A binder at this site has to cover a patch of oily side chains, many of them on loops, while accommodating the acidic and polar groups scattered among them. The target is the sucrose-specific IIABC component of a Bacillota PTS system, possibly just one domain of it, and the binder is a 112-residue nanobody. All the structures, and every gain or loss reported here, are computational estimates rather than measurements.

Target sequence: MSWLKKMFGDGEPAEKSTISKEVRRQDELVLAPASGQAFPLVEAKDPVFANGIMGQGIAIEPTDGMVYAPFDAQVTIAFETKHAYGLKAPGGAEVLIHIGIDTVSLNGDGFKQMVKQGDFVKSGELLGSFDREKIVAAGLGTTIMVIVTNTIDYTSITSLVEGSVVHGTPLLKLEI

Starting nanobody: EVQLVESGGGLVQAGGSLRLSCVASGITLSILFTAWYRQPPGNERDWVATIKRGRPSYADSVKGRFTVSRDNAKNTLYLQMNSLEPEDTATYYCWDFNRGIWGQGTLVTVSS

The predicted pose of the binder on its target:
């Protein structure tokens, strides 16, 4: 869905206010939003996300401080604390990218947000950055958690990689 | 300023009931995910119950005994705990998606 008058998956132009915003669910490929070491979400040291109740996903221990859009999306969540992004793809996928563990407590210190809630982004577009050293100095974990918050809409969610990953490479496959 | 405040904990006999409240201030409780967790003494924090997109769900250990609910007018999440067992002894925390924060916790002690 394109905010810039391409909000519809069929490509209808600027006069598409009469077109339904409903999007048929479809398979989705979630690209890695960060470079680092990918590992199973259950192994993350976060009591909220690791158990999969918010959704299935994967963890990345980052090697740099940059976070990128995993697909074309609308930014549905961009907290003022800058530690998390919610993204909704035209095909219906809803992904949360959560930077670090308990990093909300930093209240945005060490984070830079390049997008705001309501923005439309392209796959690979920079969402924001974070200072890994500042997070560590605060005694907090740097693990990035990539979570499909509408997991129930899919018959399977498959991790495509474990171990070393570069942002923009295939990370999760979501199948209807 | 932005906070979650749990209350309603206390000492209760096995088989008894308690109702916990979590009042949010400075934010509105999330429609996407709001939840109860508990931390037994000397143990990790465990998931108890969630309202996710209006749908409640429960850990197996509490299913049928606990009921999670919310009152949007009061910006409050509730946990009705019935048929309490000593194993339910823990500090209970709420967590809400809209800011990703924890409350301070409320202690529940279930004596045999």
């Amino acid at each position: 869905m394109s905010w810039l008058k391409k909000m519809f998956g069929d490509g209808e132009p600027a006069e598409k206010s009469t077109i339904s915003k409903e999007v048929r669910r479809q398979d989705e490929l979630v690209l890695a939003p960060a470079s680092g070491q990918a590992f199973p979400l259950v192994e993350a040291k976060d009591p909220v996300f690791a158990n999969g109740i918010m959704g299935q996903g994967i963890a990345i221990e980052p090697t740099d401080g940059m976070v990128y859009a995993p697909f074309d999306a609308q930014v549905t969540i961009a907290f003022e604390t800058k530690h998390a992004y919610g993204l909704k793809a035209p095909g219906g996928a809803e992904v949360l990218i959560h930077i670090g563990i308990d990093t909300v407590s930093l209240n945005g210190d060490g984070f830079k947000q390049m997008v705001k809630q309501g923005d439309f982004v392209k796959s690979g577009e920079l969402l924001g950055s974070f200072d890994r050293e500042k997070i560590v100095a605060a005694g907090l974990g740097t693990t990035i958690m990539v979570i499909v918050t509408n997991t129930i809409d899919y018959t399977s969610i498959t991790s495509l990689v474990e171990g070393s990953v570069v942002h923009g490479t295939p990370l999760l496959k979501l199948e209807i | 300023e932005v906070q979650l405040v749990e209350s309603g904990g206390g000492l209760v006999q096995a088989g008894g009931s308690l109702r916990l409240s979590c009042v949010a201030s400075g934010i509105t409780l999330s429609i996407l995910f709001t939840a109860w967790y508990r931390q037994p003494p000397g143990n990790e924090r465990d998931w108890v119950a969630t309202i996710k997109r209006g749908r409640p769900s429960y850990a197996d250990s509490v299913k049928g005994r606990f009921t999670v609910s919310r009152d949007n007018a009061k910006n409050t999440l509730y946990l009705q705990m019935n048929s309490l067992e000593p194993e339910d002894t823990a500090t209970y925390y709420c967590w809400d998606f809209n800011r990703g924060i924890w409350g301070q916790g409320t202690l529940v002690t279930v004596s045999s």

Numbering runs sequentially along each chain and follows no antibody scheme. Each mutant is made from the working design, the best so far, and compared with it.

The first mutant combines F33R and F97Y. The binder's Phe33, in CDR1, lies against the target's Ile53 and Met54, while Phe97, in CDR3, sits among the target's Met54, Ile77, Phe79 and Leu96. This binder is predicted to underperform the working design by a wide margin. No reliable pose emerges. Burying a charge and a hydroxyl against nonpolar groups is probably costly, though the two effects cannot be separated.

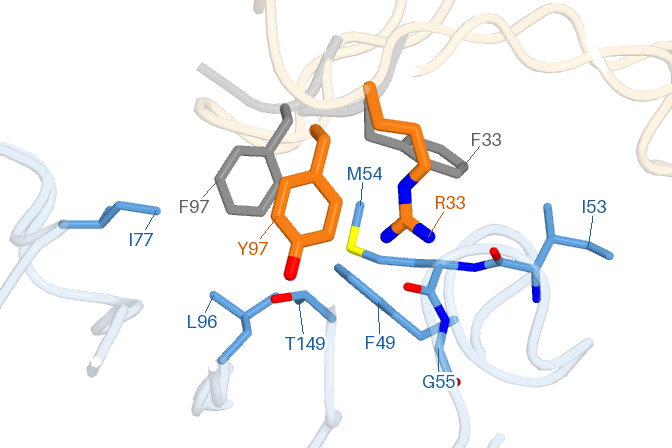
F33R and F97Y near the target's Ile53, Met54, Ile77 and Leu96, with old side chains gray, new ones orange and target residues blue. Each close-up shows one of several predicted models, with close polar atoms joined by dashes; the discussion ignores those that don't recur across predictions.

F33L alone replaces the ring that covers the target's Ile53 and Met54 with a branched aliphatic group. Predicted affinity stands far below that of the working design, and the binder's placement becomes uncertain. Leucine is still hydrophobic, so the position seems to need the size or flat face of phenylalanine as well.

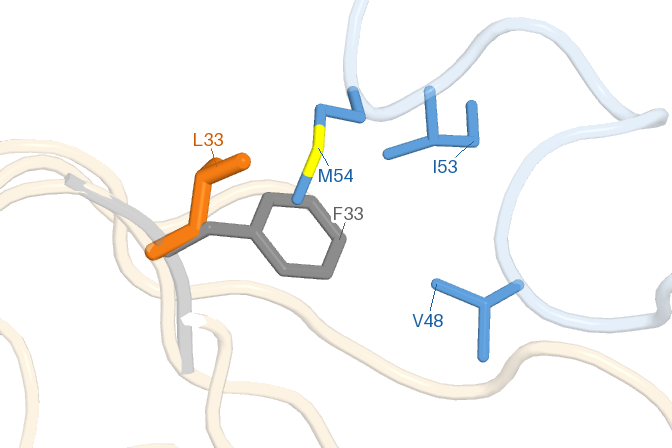
F33L beside the target's Val48, Ile53 and Met54.

R53Y alters CDR2, where the binder's Arg53 forms a salt bridge with the target's Glu94 and a hydrogen bond to its Thr149. The modelled complex appears much less stable than the working design. It has no dependable geometry. Tyrosine can donate a hydrogen bond but offers the carboxylate no positive charge, which may explain the loss.

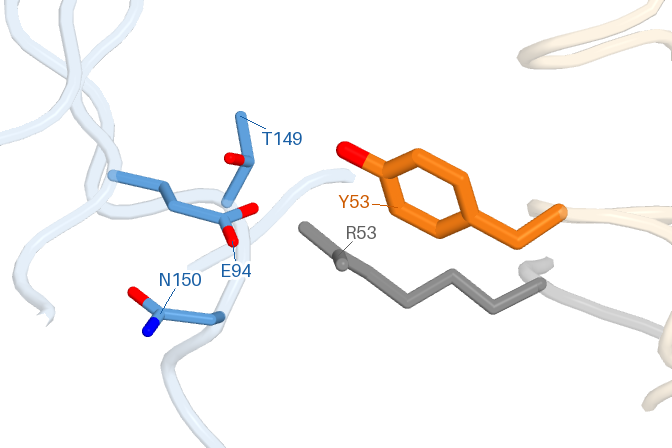
R53Y with the target's Glu94, Thr149 and Asn150.

F33Q and F97I together remove the binder's rings on either side of the target's Met54, the first also touching Ile53 and the second Ile77, Phe79 and Leu96. The mutant is expected to bind far more weakly than the working design. Again the pose is unresolved. A polar amide and a smaller, branched side chain probably cover this patch poorly, but either could be responsible.

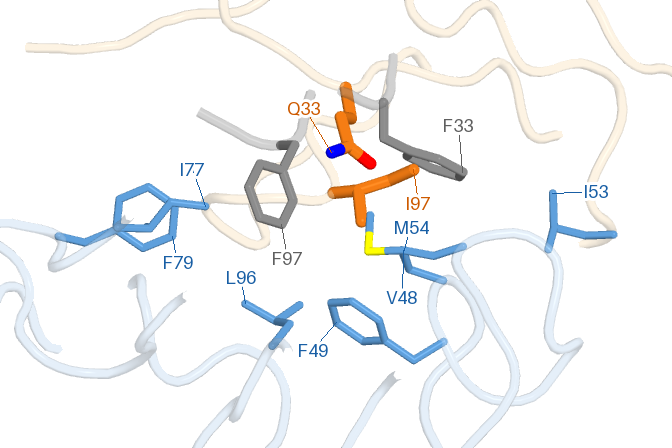
F33Q and F97I among the target's Ile53, Met54, Ile77, Phe79 and Leu96.

R53N puts a short, neutral amide in place of the arginine that reaches the target's Glu94 and Thr149. Computed affinity falls below that of the working design. Asn53 makes no lasting contact with the target, suggesting that polarity is insufficient without arginine's length and charge.

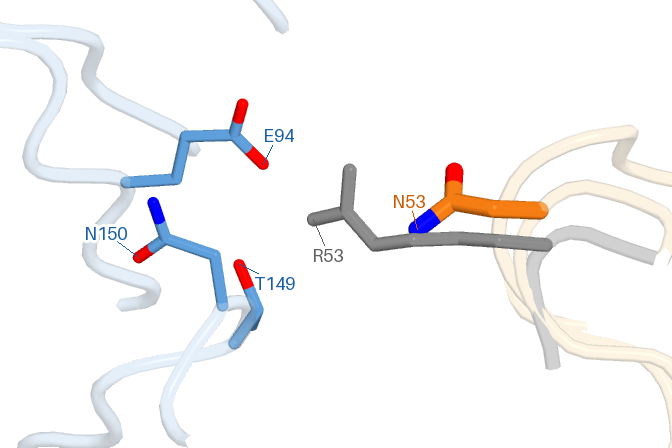
R53N near the target's Glu94, Thr149 and Asn150.

G100W adds a large side chain in CDR3, where the binder's Gly100 only grazes the target's Val104. With it, the predicted complex appears less stable than the working design. Trp100 does reach the target's Phe49, Phe79, His83, Leu96, His98 and Val104. However, the binder's Arg53 loses its hydrogen bond to Thr149, Trp95 its contact with Phe49, and Arg99 its salt bridge with Glu80. The rigid indole seems to fill the space at its neighbours' expense.

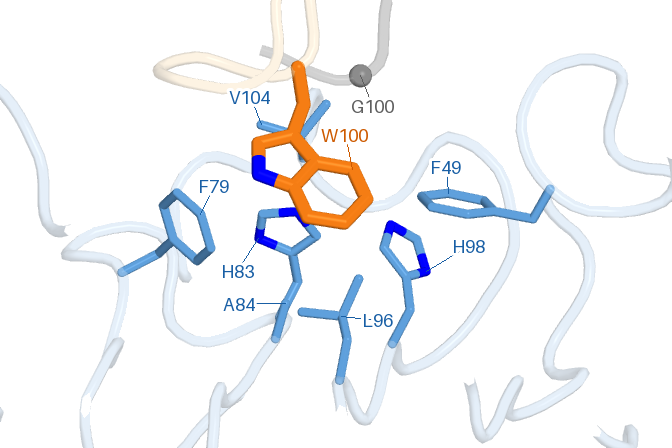
G100W among the target's Phe49, Phe79, His83, Leu96, His98 and Val104.

L32F enlarges a CDR1 residue that makes only glancing contact with the target's Ile77. This binder is predicted to outperform the working design. Phe32 rests against the target's Met54 and Thr149, and the added burial apparently outweighs the loss of the hydrogen bond from the binder's Arg53 to Thr149. L32F is carried forward.

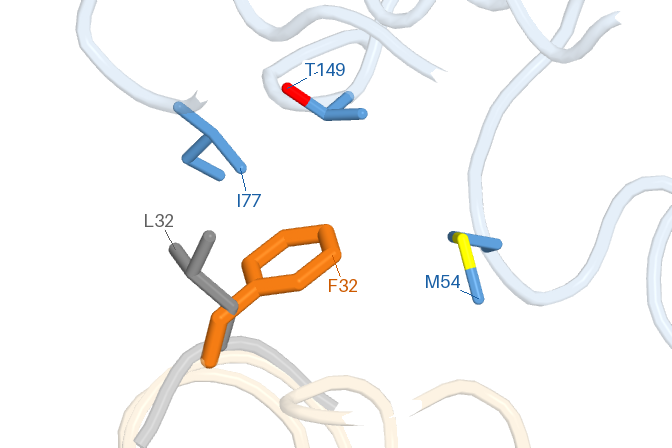
L32F with the target's Met54, Ile77 and Thr149.

N98S and R99K change adjacent CDR3 residues. In the working design, Asn98 brushes the target's Phe79, and Arg99 now only skims its Phe79, Glu80 and Val104. Predicted affinity after the pair stands above that of the working design. The binder shifts position, Lys99 forms a salt bridge with the target's Glu80, and Ser98 lightly touches its Asp10 and Phe79. The ion pair is a plausible reason, but neither change can be credited alone. Both are kept.

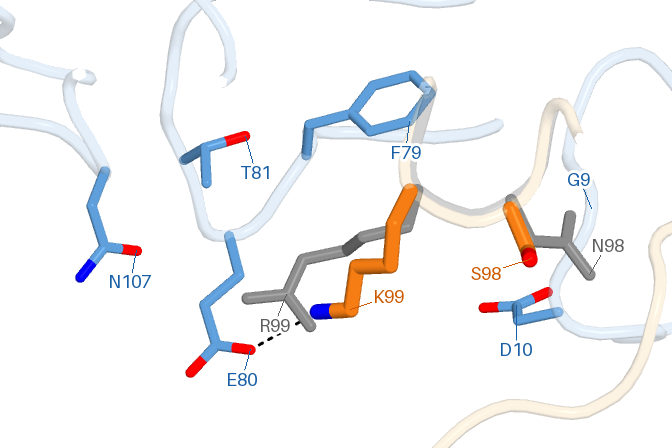
N98S and R99K near the target's Asp10, Phe79 and Glu80.

R53F substitutes a nonpolar ring for the binder's arginine, still paired with the target's Glu94. The complex is computed to be much less stable than the working design, and no trustworthy pose is found. As with tyrosine and asparagine, the likely cost is an acid left without its partner.

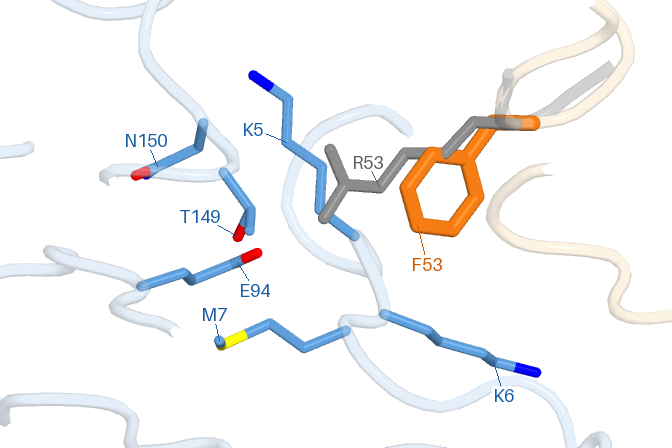
R53F near the target's Glu94, Thr149 and Asn150.

F97P replaces the CDR3 ring that now contacts the target's Met54, Phe79 and Leu96. The mutant is predicted to fall far short of the working design in binding. Its placement on the target is unclear. Proline both removes the aromatic surface and constrains the backbone, so lost packing and a distorted loop are both possible causes.

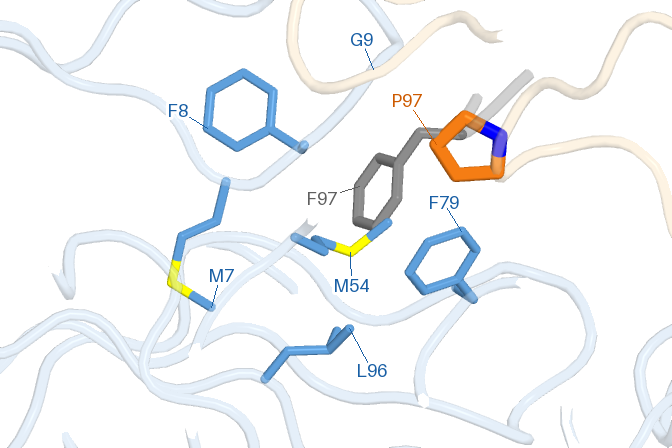
F97P with the target's Met54, Phe79 and Leu96.

F32L returns leucine to the position where the binder's Phe32 meets the target's Met54 and Thr149. Modelled affinity drops below that of the working design. The pose moves, and Leu32 is once more left brushing the target's Ile77. This supports the reading that the ring reaches surface that leucine cannot.

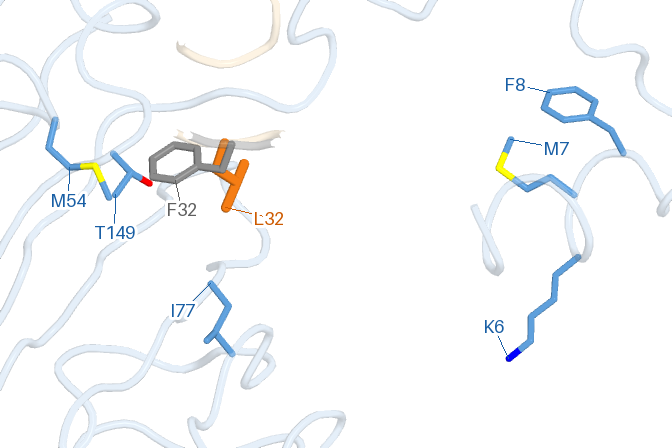
F32L among the target's Phe8, Met54, Ile77 and Thr149.

S30T adds a methyl group to a CDR1 serine that has no persistent contact with the target. The predicted complex appears far less stable than the working design. Thr30 makes no lasting contact either, yet the binder moves and its framework Trp102 leaves the target's Pro47. The contacts do not explain so large a loss, although branching near the backbone might disturb the loop.

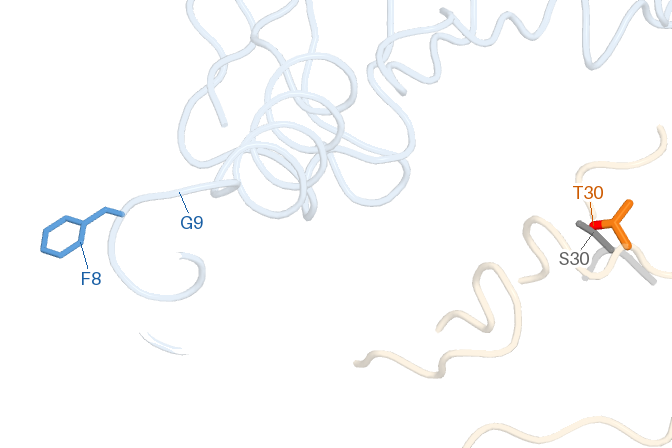
S30T near the target's Phe8 and Gly9.

G100M places a long, flexible side chain where the binder's glycine scarcely meets the target's Val104. This binder is predicted to outperform the working design by a wide margin. Met100 nestles among the target's Phe49, Phe79, His83, Leu96 and His98, and the binder's Phe32 gains a contact with the target's Phe8. Methionine occupies much the same pocket as tryptophan did and probably bends to fit it, though the two were tried in different backgrounds. G100M joins the working design.

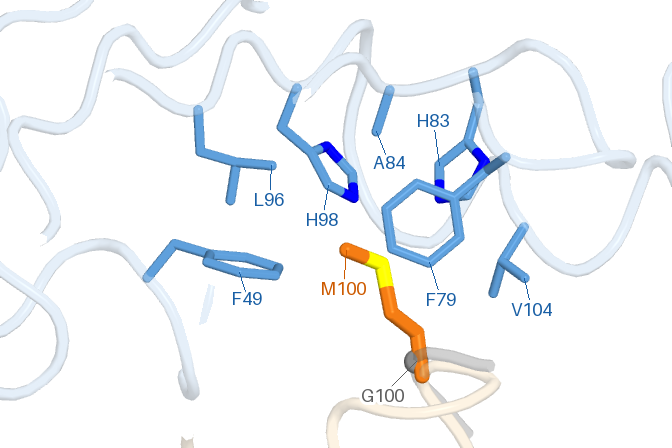
G100M among the target's Phe49, Phe79, His83, Leu96 and His98.

I31W and F32V redistribute bulk in CDR1, where Ile31 touches the target's Leu4 and Phe32 covers its Phe8, Met54 and Thr149. Expected affinity lies below that of the working design. Neither new residue holds a contact, the pose shifts, and the binder's Phe97 parts from the target's Phe8. Valine is probably too short, in keeping with the leucine result, but the tryptophan may contribute too.

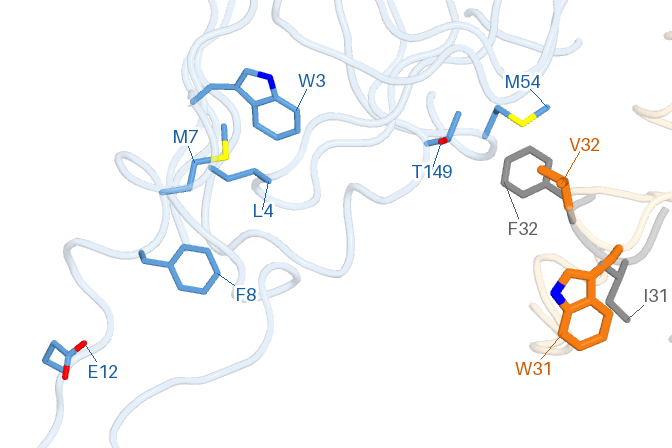
I31W and F32V near the target's Leu4, Phe8, Met54 and Thr149.

F32L and R53I together replace the binder's ring against the target's Phe8, Met54 and Thr149 and its charged partner for Glu94. The modelled complex appears much less stable than the working design. Neither Leu32 nor Ile53 stays in touch with the target, and the binder's Phe97 again loses Phe8. The result fits the earlier losses at each position without showing which matters more here.

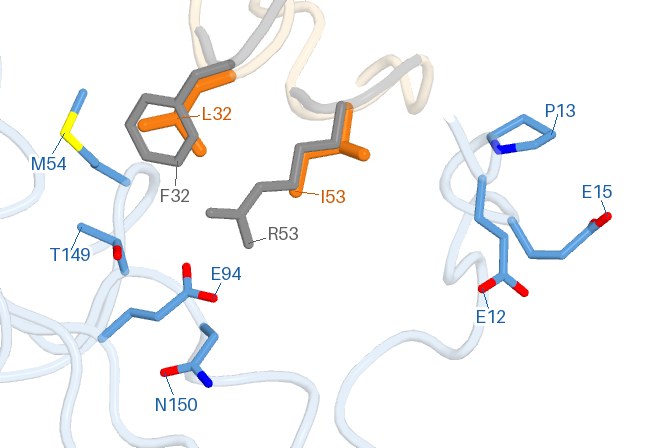
F32L and R53I with the target's Met54, Glu94 and Thr149.

K99A trims the CDR3 lysine that pairs with the target's Glu80. The mutant is predicted to bind less well than the working design. Ala99 retains only a faint contact with the target's Val104. This single change suggests that the salt bridge is useful, though it leaves the contribution of Ser98 unknown.

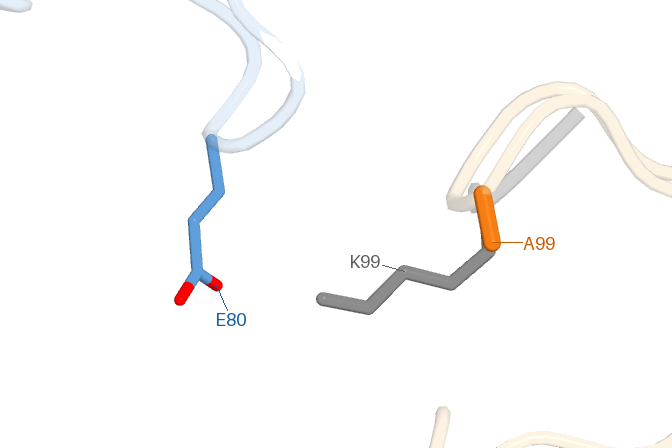
K99A beside the target's Glu80.

The best design overall carries L32F, N98S, R99K and G100M. It is predicted to bind far better than the starting nanobody, and its interface is modelled with confidence.

Final nanobody: EVQLVESGGGLVQAGGSLRLSCVASGITLSIFFTAWYRQPPGNERDWVATIKRGRPSYADSVKGRFTVSRDNAKNTLYLQMNSLEPEDTATYYCWDFSKMIWGQGTLVTVSS

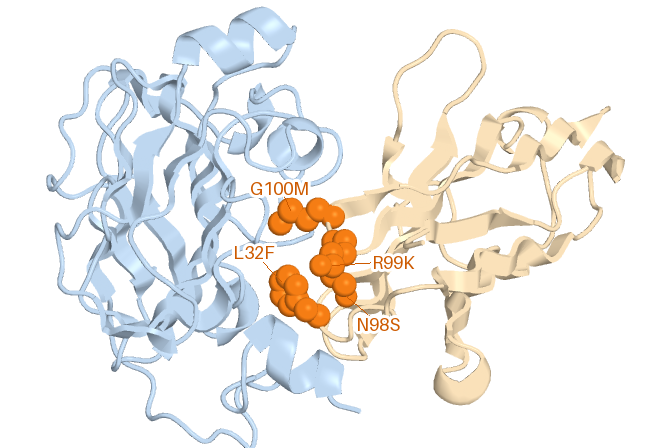
The whole final complex, with the target pale blue, the binder pale orange and the side chains changed by L32F, N98S, R99K and G100M as orange spheres.

For this target, the predictions favor a binder that surrounds Met54 with aromatic rings, using phenylalanines at binder positions 32, 33 and 97. They also favor a flexible hydrophobic side chain, methionine, at binder position 100, in the pocket lined by the target's Phe49, Phe79, His83, Leu96 and His98. Positive charges suit the nearby acids, with the binder's Arg53 facing Glu94 and its Lys99 facing Glu80. The binder's Tyr37, Trp47, Trp95 and Trp102 extend the nonpolar cover over the target's Val48, Phe49 and Ile53, and its Lys52 hydrogen-bonds to the backbone of the target's Met54 and Thr149, but none of these was varied.

The predictions argue against shrinking the three phenylalanines or putting polar groups in their place, and against uncharged residues at binder positions 53 and 99. They also disfavor tryptophan at position 100, where new contacts come at the cost of existing ones, and threonine at position 30, even though that position makes no steady contact with the target.